Designing a nanobody against a Pseudomonas DUF6957 protein

The target was a DUF6957 domain-containing protein from Pseudomonas, with this sequence: MLDDTGVPLNGSSEDVEVLKNHLLEKYPRKPFCLVEEWTIFRADVSHTDLEKIEKAGHEPLFVFAHKVVHDSRSRFQPGDWVRSSMAISFDGVMFETKNTVYALMGGGQERLANLKTIFSFF

The binder was a nanobody (VHH) that started as: QVQLVESGGGSVQAGGSLRLSCAASGQGLSDYIFGWFRQAPGKEREGVAALIWAYGIAYYADSVKGRFTVSLDNAKNTVYLQMNSLKPEDTALYYCAAQPQERRPLFSGNDYRYWGQGTQVTVSA

Computed backbone of the complex, before any changes:
């Protein structure tokens, strides 16, 4: 079923075990989380708020995933959904945050949202 | 892993001001969103304001926008709620709470994981 609001993106098509090995090689000390059914949310923020985010060395991007496949530290169970913190970097497959590298498996999408919605403040 | 202690509550006449403090301790405070909540007797707890520690970005409930301001003192690990133009309907037990930016499923309701004990604010007519 085609999603009518997002821009389609492609993540990794690699086998789970191959992807785990690549993550262990590239990020040997950092937790990682393999996910499917993901959406990149670009935060729609004011110029002032964007400056605050960029000053911290971050990008106004989040990933939501409806299906965790594997978490290296068992912080998330298979089948859980997850919301990331803001990205430090994103190369189209590896979504790196301060505390986690999310490896994006299969297809996904990108959408715009405001921070109030992304964090469900109230 | 995060501990929160509120202070600064008290009694004030309508139109007055109070400043609440939320002293936070623990590891990785910049990984959290800090919220102020309040609960009046017989009512549901409601969100008042929130602050993303890492960026100092704040959000407010419509009912307090323009009257309340959230701020952060990084040196003291303290989040403040400045409450101006107070009204009797602001009377409540005020709580500081924290949720991680990185979120796992929660069973129901609010994702704030850590809560303070609360501080009473009473606004008389």
């Amino acid at each position: 079923m085609l999603d009518d609001t997002g821009v389609p993106l492609n993540g990794s098509s690699e086998d789970v075990e191959v992807l785990k090995n690549h993550l262990l090689e590239k990020y040997p000390r950092k937790p990682f989380c393999l996910v499917e059914e993901w959406t990149i949310f670009r935060a729609d923020v004011s110029h002032t708020d964007l400056e605050k985010i960029e000053k911290a060395g971050h990008e106004p991007l989040f990933v939501f995933a409806h299906k965790v496949v594997h978490d290296s530290r068992s912080r998330f169970q298979p089948g859980d959904w997850v919301r990331s913190s803001m990205a430090i970097s994103f190369d189209g497959v590896m979504f790196e945050t301060k505390n986690t590298v999310y490896a994006l498996m299969g297809g996904g999408q990108e959408r715009l949202a405001n921070l109030k919605t992304i964090f469900s403040f109230f | 892993q995060v501990q929160l202690v509120e202070s600064g509550g008290g009694s004030v006449q309508a139109g007055g001001s109070l400043r609440l403090s939320c002293a936070a301790s623990g590891q990785g405070l910049s990984d959290y969103i800090f919220g102020w909540f309040r609960q009046a007797p017989g009512k549901e707890r409601e969100g008042v304001a929130a602050l993303i520690w890492a960026y100092g970005i704040a959000y407010y409930a419509d009912s307090v926008k323009g009257r309340f301001t959230v701020s952060l003192d990084n040196a003291k690990n303290t989040v403040y709620l400045q409450m101006n133009s107070l009204k009797p309907e602001d009377t409540a037990l005020y709580y500081c709470a924290a949720q991680p930016q990185e979120r796992r499923p929660l069973f129901s309701g609010n994702d704030y994981r850590y809560w303070g004990q609360g501080t009473q604010v009473t606004v008389s007519a």

Numbering runs sequentially along each chain and follows no antibody scheme. The structures and all changes in binding came from computation, not from experiment.

The target's site included a helix bearing Asp49, Lys52 and Ile53, a loop from Asp80 to Met86, and a hydrophobic C-terminal patch of Leu115, Phe119, Phe121 and Phe122. In the starting model, the binder's CDR1 met target Lys98 and Asn99 and shared the hydrophobic patch with CDR2, which also covered the helix. CDR3 ran along the loop and reached target Arg75 and Phe76. This design was the first baseline.

Trial 1 made the binder substitutions Arg103Leu/Leu106Arg/Phe107Thr, and predicted binding was improved. Binder Arg103 had lain against target Trp81 and Arg83, bringing positive charges together. Leucine preserved that packing and the main-chain hydrogen bond with target Arg83, but carried no charge. Binder positions 106 and 107 had no lasting target contact before or after. Relief of repulsion was therefore a plausible explanation, although no substitution was tested alone. All three entered the baseline.

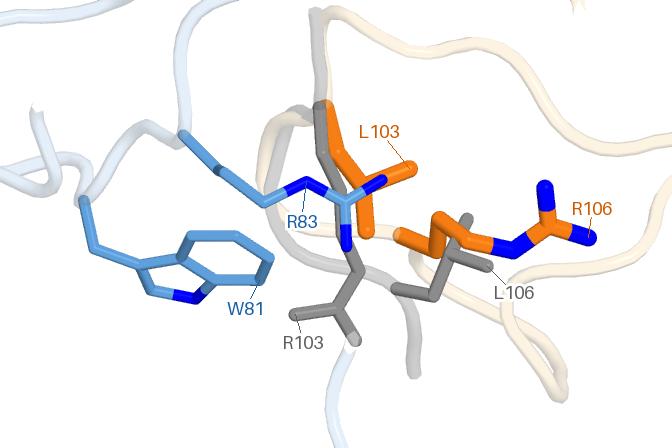
Arg103Leu and Leu106Arg are shown with target Trp81 and Arg83, with old side chains in gray, new ones in orange and target residues in blue. These views use one predicted model apiece and draw its polar contacts as dashes; some don't hold up in repeat predictions, and the text doesn't count them.

Trial 2, Ala58Leu/Tyr59Val/Arg104Tyr, left predicted affinity about the same. Binder Tyr59 had rested against target Lys116 and Phe122, whereas valine met Phe121 and Phe122. Tyrosine at 104 stayed on target Phe76 but gave up both the packing and the charge conflict with Arg75. Binder position 58 made no stable contact either way. Gains and losses may have cancelled, and the baseline stood.

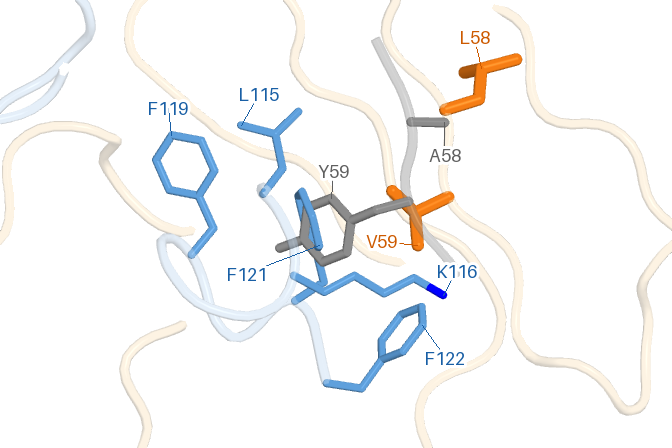
Tyr59Val and Ala58Leu are shown with target Lys116, Phe121 and Phe122.

In trial 3, Pro100Met/Gln101Arg/Arg104Val was predicted to destabilize the complex. Binder positions 100 and 101 kept their backbone hydrogen bonds to target Arg83, and Val104 lay against target Phe76 and Asp80. Despite some new packing nearby, binder Leu103 lost target Trp81, and binder Ala50 and Tyr59 lost target Phe122. Removing a rigid proline or adding a positive charge near target Arg83 may have unsettled CDR3. The set was dropped.

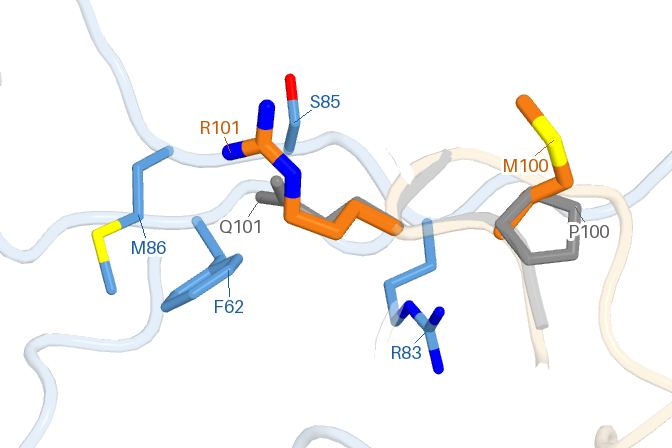
Gln101Arg and Pro100Met are shown with target Arg83, Ser85 and Met86.

Trial 4 introduced Arg104Gly/Tyr112Val, and computed binding went up. Binder Arg104 had leaned on target Phe76 and the like-charged Arg75, while glycine only grazed the surface. Neither residue at binder position 112 held a target contact. Elsewhere, binder Phe37 and Gln99 closed on target Phe121 and binder Arg113 hydrogen-bonded to its backbone, although Gln99 lost its bond to target Arg83. Charge removal alone was an incomplete explanation, since tyrosine and valine at 104 had brought no gain in their combinations. Glycine's flexibility, the smaller residue at 112, or both may have let CDR3 settle differently. The pair joined the baseline.

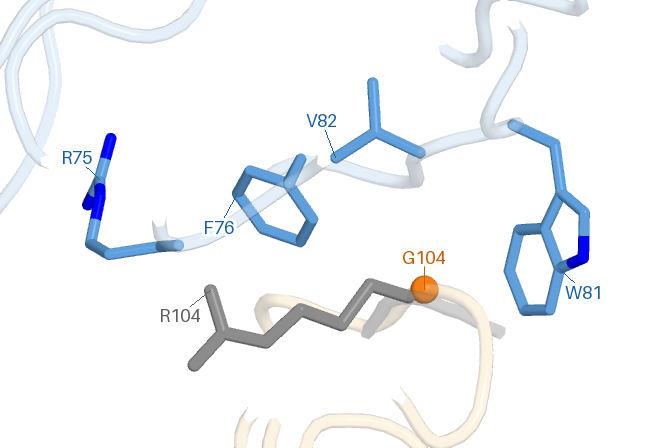
Arg104Gly is shown with target Arg75, Phe76, Trp81 and Val82.

With Ile33Val/Gln101Met in trial 5, predicted binding was essentially unchanged. Valine still reached target Phe119 and Phe121. Methionine, like glutamine, lay over target Ser85 and Phe119, but could not reproduce the amide's hydrogen bond to the Met86 backbone. The bond from binder Gln99 to target Arg83 returned, and the baseline was retained.

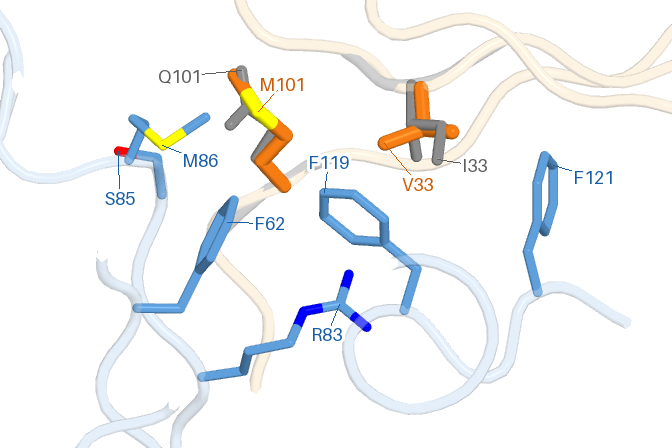
Gln101Met and Ile33Val are shown with target Ser85, Met86, Phe119 and Phe121.

Trial 6, Ile52Leu/Gln101Met, was level with the baseline by the score. Leucine covered target Leu115 and Phe119 as isoleucine had, suggesting that the exact branching mattered little. Methionine again lacked the bond to target Met86, while binder Gln99 regained target Arg83. Neither substitution was kept.

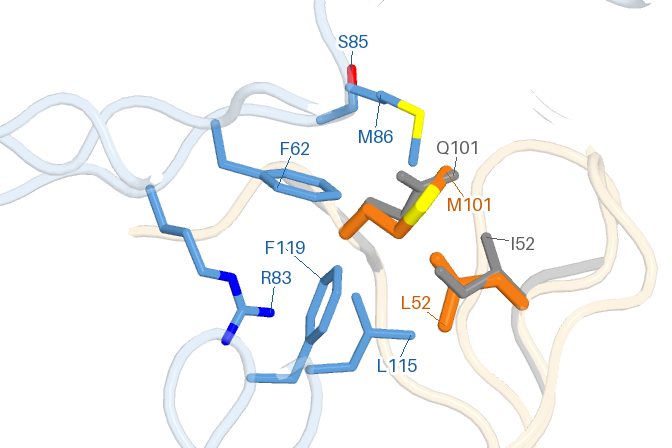
Gln101Met and Ile52Leu are shown with target Met86, Leu115 and Phe119.

Trial 7 combined Ala54Arg/Gly56Asp/Gln101Met, and computed binding held steady. Binder Ala54 had made no lasting contact. Arginine reached target Lys98, adding packing but also like charge, and binder Ser30 lost its hydrogen bond to that lysine. Where binder Gly56 had only brushed target Lys52, aspartate made a backbone hydrogen bond. Methionine behaved as before, and the baseline stayed.

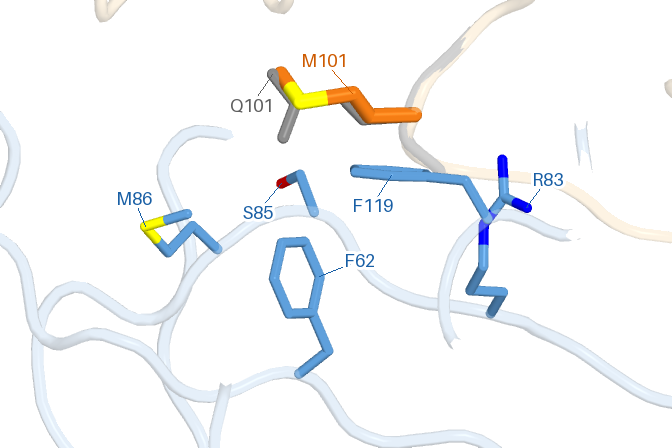
Gln101Met is shown with target Arg83, Ser85, Met86 and Phe119.

In trial 8, Ala54Arg/Gln101Met gave a predicted affinity similar to the baseline's. Arginine again lay against target Lys98 as the bond from binder Ser30 disappeared, and methionine again gave up target Met86. Comparison with trial 7 suggested that Gly56Asp and its hydrogen bond had added little. The pair was set aside.

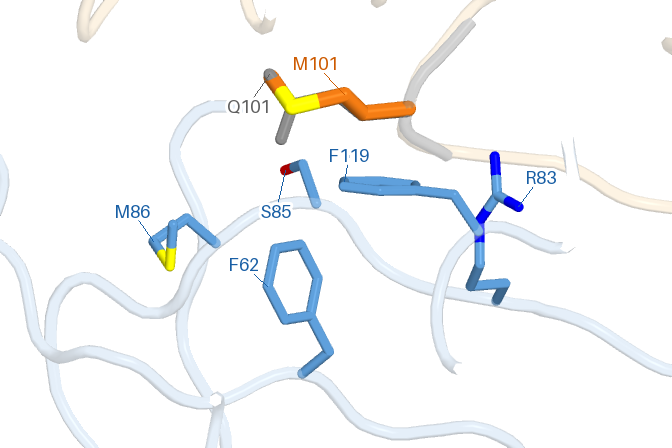
Gln101Met is shown among target Phe62, Arg83, Ser85, Met86 and Phe119.

Trial 9, Ala54Arg/Arg113Ala, was predicted neither to stabilize nor to destabilize the complex appreciably. Binder Arg113 had rested on target Phe121 and bonded to its backbone, whereas alanine scarcely reached it. Binder Arg54 again approached target Lys98, which lost its bond from binder Ser30. The contacts of binder Arg113 thus looked dispensable, despite having appeared alongside an improvement. Nothing was carried forward.

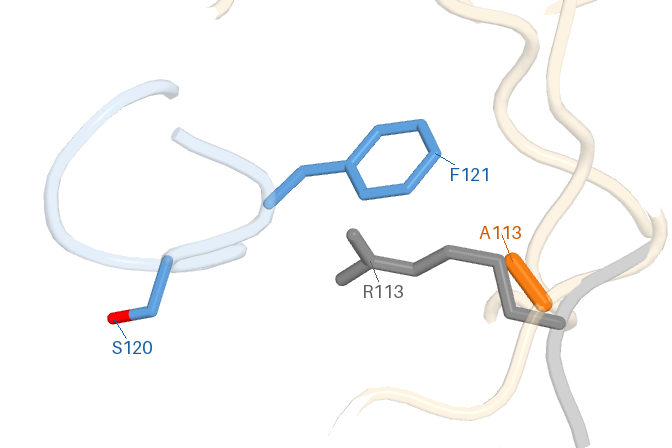
Arg113Ala is shown with target Ser120 and Phe121.

Trial 10 tested Trp53Ala/Arg113Ala, with no clear change in predicted binding. Binder Trp53 had no persistent target contact to lose. Shortening residue 113 again released target Phe121, but binder Ala97 now met that ring and binder Tyr59 met target Phe119, perhaps in compensation. The baseline remained.

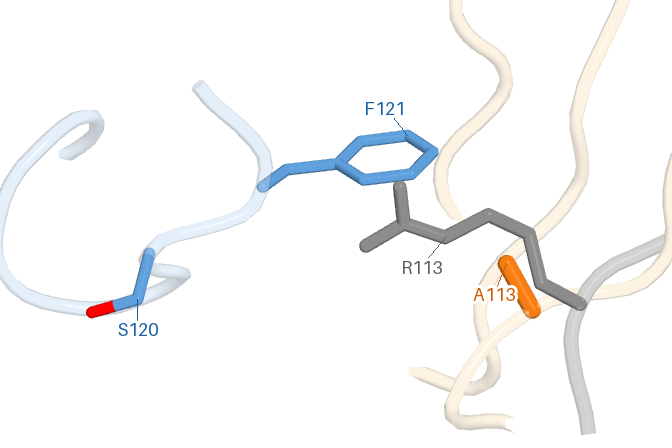
Arg113Ala is shown beside target Ser120 and Phe121.

In trial 11, Ile33Val/Ala54Arg/Gln99Arg was comparable to the baseline by the score. Valine kept target Phe119 but lost Phe121. Arginine at 99 moved from glutamine's partner, target Phe121, to Phe122 and bonded to its backbone, while binder Ala50 and Tyr59 lost that residue. Binder Arg54 crowded target Lys98 as before, and binder Asp62 gained a salt bridge with target Lys116. This exchange of contacts was not adopted.

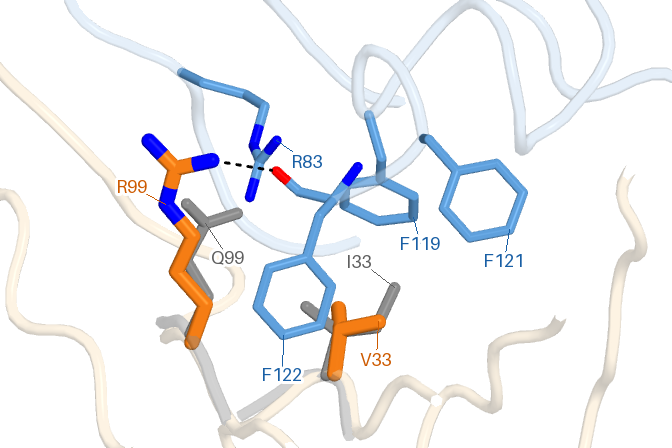
Ile33Val and Gln99Arg are shown with target Arg83, Phe119, Phe121 and Phe122.

Trial 12 made Phe34Trp/Leu103Phe/Asn110Asp, and predicted affinity was lower. Phenylalanine kept leucine's contacts with target Trp81 and Arg83, binder position 34 still only skimmed target Phe121, and position 110 remained without a partner. Binder Gln101 lost its bond to target Met86, but that loss had been tolerated with methionine. The contacts did not explain the decline, and the set was discarded.

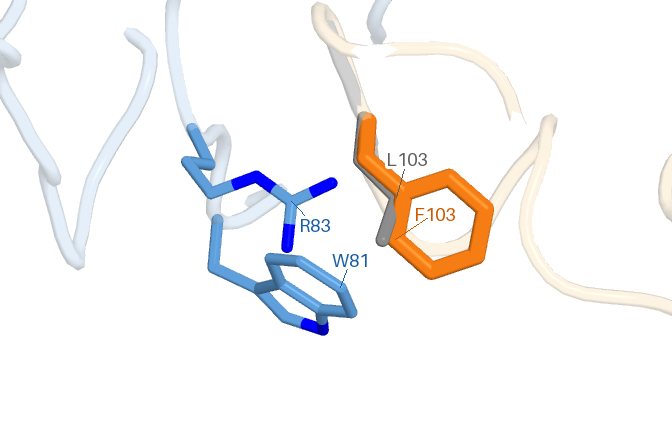
Leu103Phe is shown with target Trp81 and Arg83.

After Asp31Ser/Tyr55Phe in trial 13, computed binding stayed about where it was. Serine gave up aspartate's salt bridge with target Lys98 and its hydrogen bond to Asn99. Phenylalanine lost tyrosine's hydrogen bond to target His58 but still nestled among Ile53, Ala56, His58 and Met86. Polar groups must shed water to pair up, which may explain why these bonds seemed worth so little. The baseline was kept.

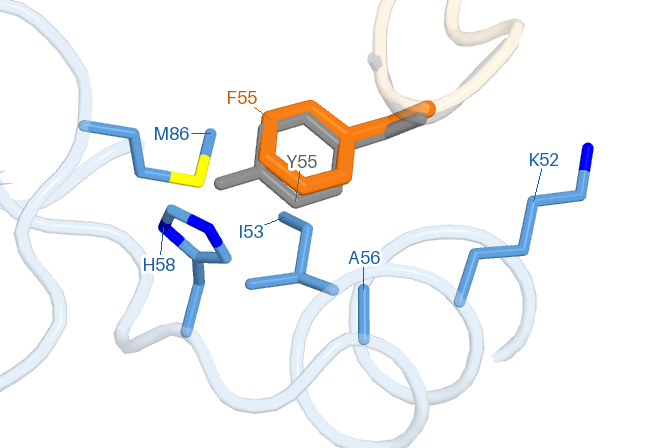
Tyr55Phe is shown with target Ile53, Ala56, His58 and Met86.

Trial 14, Ile57Thr/Ala97Leu/Ala98Val, reduced predicted binding. Binder Ile57 had spanned target Asp49, Lys52 and Ile53, whereas the smaller, more polar threonine touched Asp49 and Leu115. The enlarged binder residues 97 and 98 remained marginal to target Phe121, and binder Arg113 lost its hold there, a loss tolerated earlier. Poorer coverage of the helix or crowding at the base of CDR3 could have been responsible. None of the three was retained.

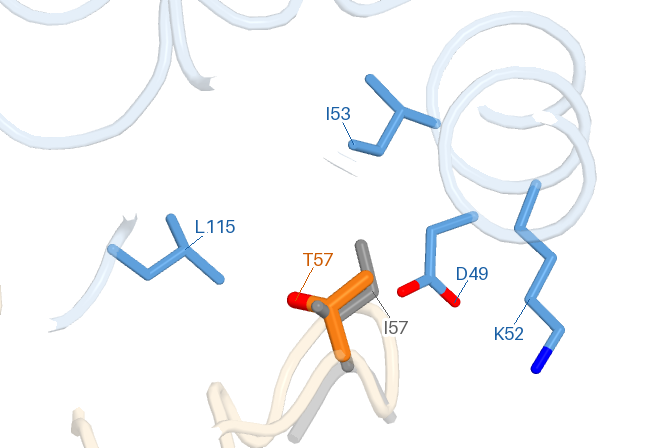
Ile57Thr is shown with target Asp49, Lys52, Ile53 and Leu115.

Trial 15 brought together Ile33Val/Ile52Leu/Arg113Ala, and predicted binding was effectively unchanged. Valine held target Phe119 and Phe121, leucine kept target Phe119 but lost Leu115, and alanine largely let go of target Phe121. Substitutions tolerated in other combinations were thus tolerated together, and the baseline stood.

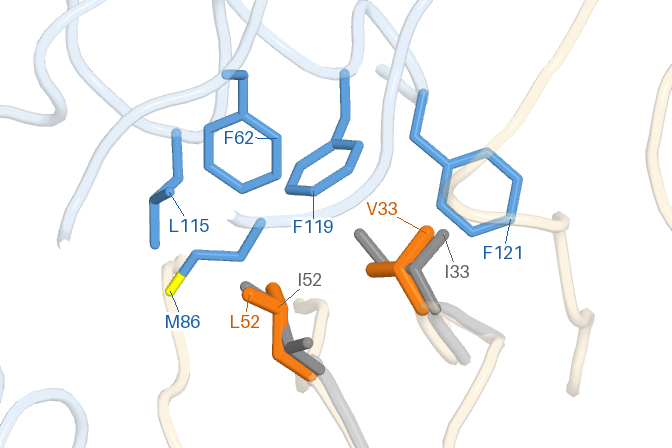
Ile52Leu and Ile33Val are shown with target Leu115, Phe119 and Phe121.

In trial 16, Ile33Arg/Ala58Tyr was inferior by the score. Arginine kept isoleucine's contact with target Phe119, but lost Phe121 and brought positive charge close to Arg83. Binder Phe37 and Gln99 also lost target Phe121, and binder Gln101 lost its bond to target Met86. The new tyrosine only brushed the target helix, while binder Tyr60 gained a backbone bond to target Lys116. A charge intruding on the aromatic patch seemed the likelier cause, though it was not isolated. The pair was rejected.

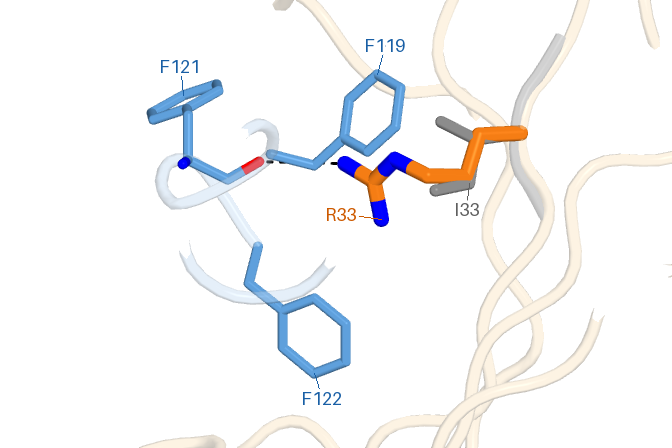
Ile33Arg is shown with target Phe119, Phe121 and Phe122.

The best design overall was the baseline from trial 4, which carried Arg103Leu/Arg104Gly/Leu106Arg/Phe107Thr/Tyr112Val and had higher predicted affinity than the start. Its modelled interface was confident, and its sequence was: QVQLVESGGGSVQAGGSLRLSCAASGQGLSDYIFGWFRQAPGKEREGVAALIWAYGIAYYADSVKGRFTVSLDNAKNTVYLQMNSLKPEDTALYYCAAQPQELGPRTSGNDVRYWGQGTQVTVSA

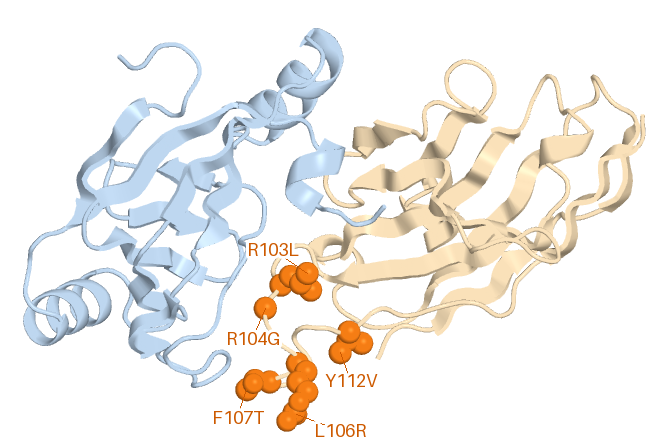
The final complex is shown with the target in pale blue, the binder in pale orange and the side chains that differ from the start as orange spheres.

The predictions favored a CDR3 whose backbone at 100, 101 and 103 hydrogen-bonded to target Arg83. Binder Leu103 and Pro105 covered target Trp81, with a flexible Gly104 between them, and binder Glu102 paired with target Arg75, Thr100 and Tyr102. Both improvements removed a binder arginine from beside a target arginine, though each came with other substitutions.

The predictions also favored nonpolar cover for the target's C-terminal patch, supplied by binder Ile33, Phe37, Ala50, Ile52 and Tyr59, with an aromatic ring at 55 and isoleucine at 57 against the target helix. Conservative swaps at binder positions 33, 52 and 55 were tolerated, as was losing the side-chain hydrogen bonds of binder Asp31, Gln101 and Arg113. The changes to avoid, each seen only in combination, were arginine at binder position 33 or 101 near target Arg83, loss of binder Pro100, a small polar residue at 57, and added bulk at 34, 97 and 98 or an aromatic ring at 103.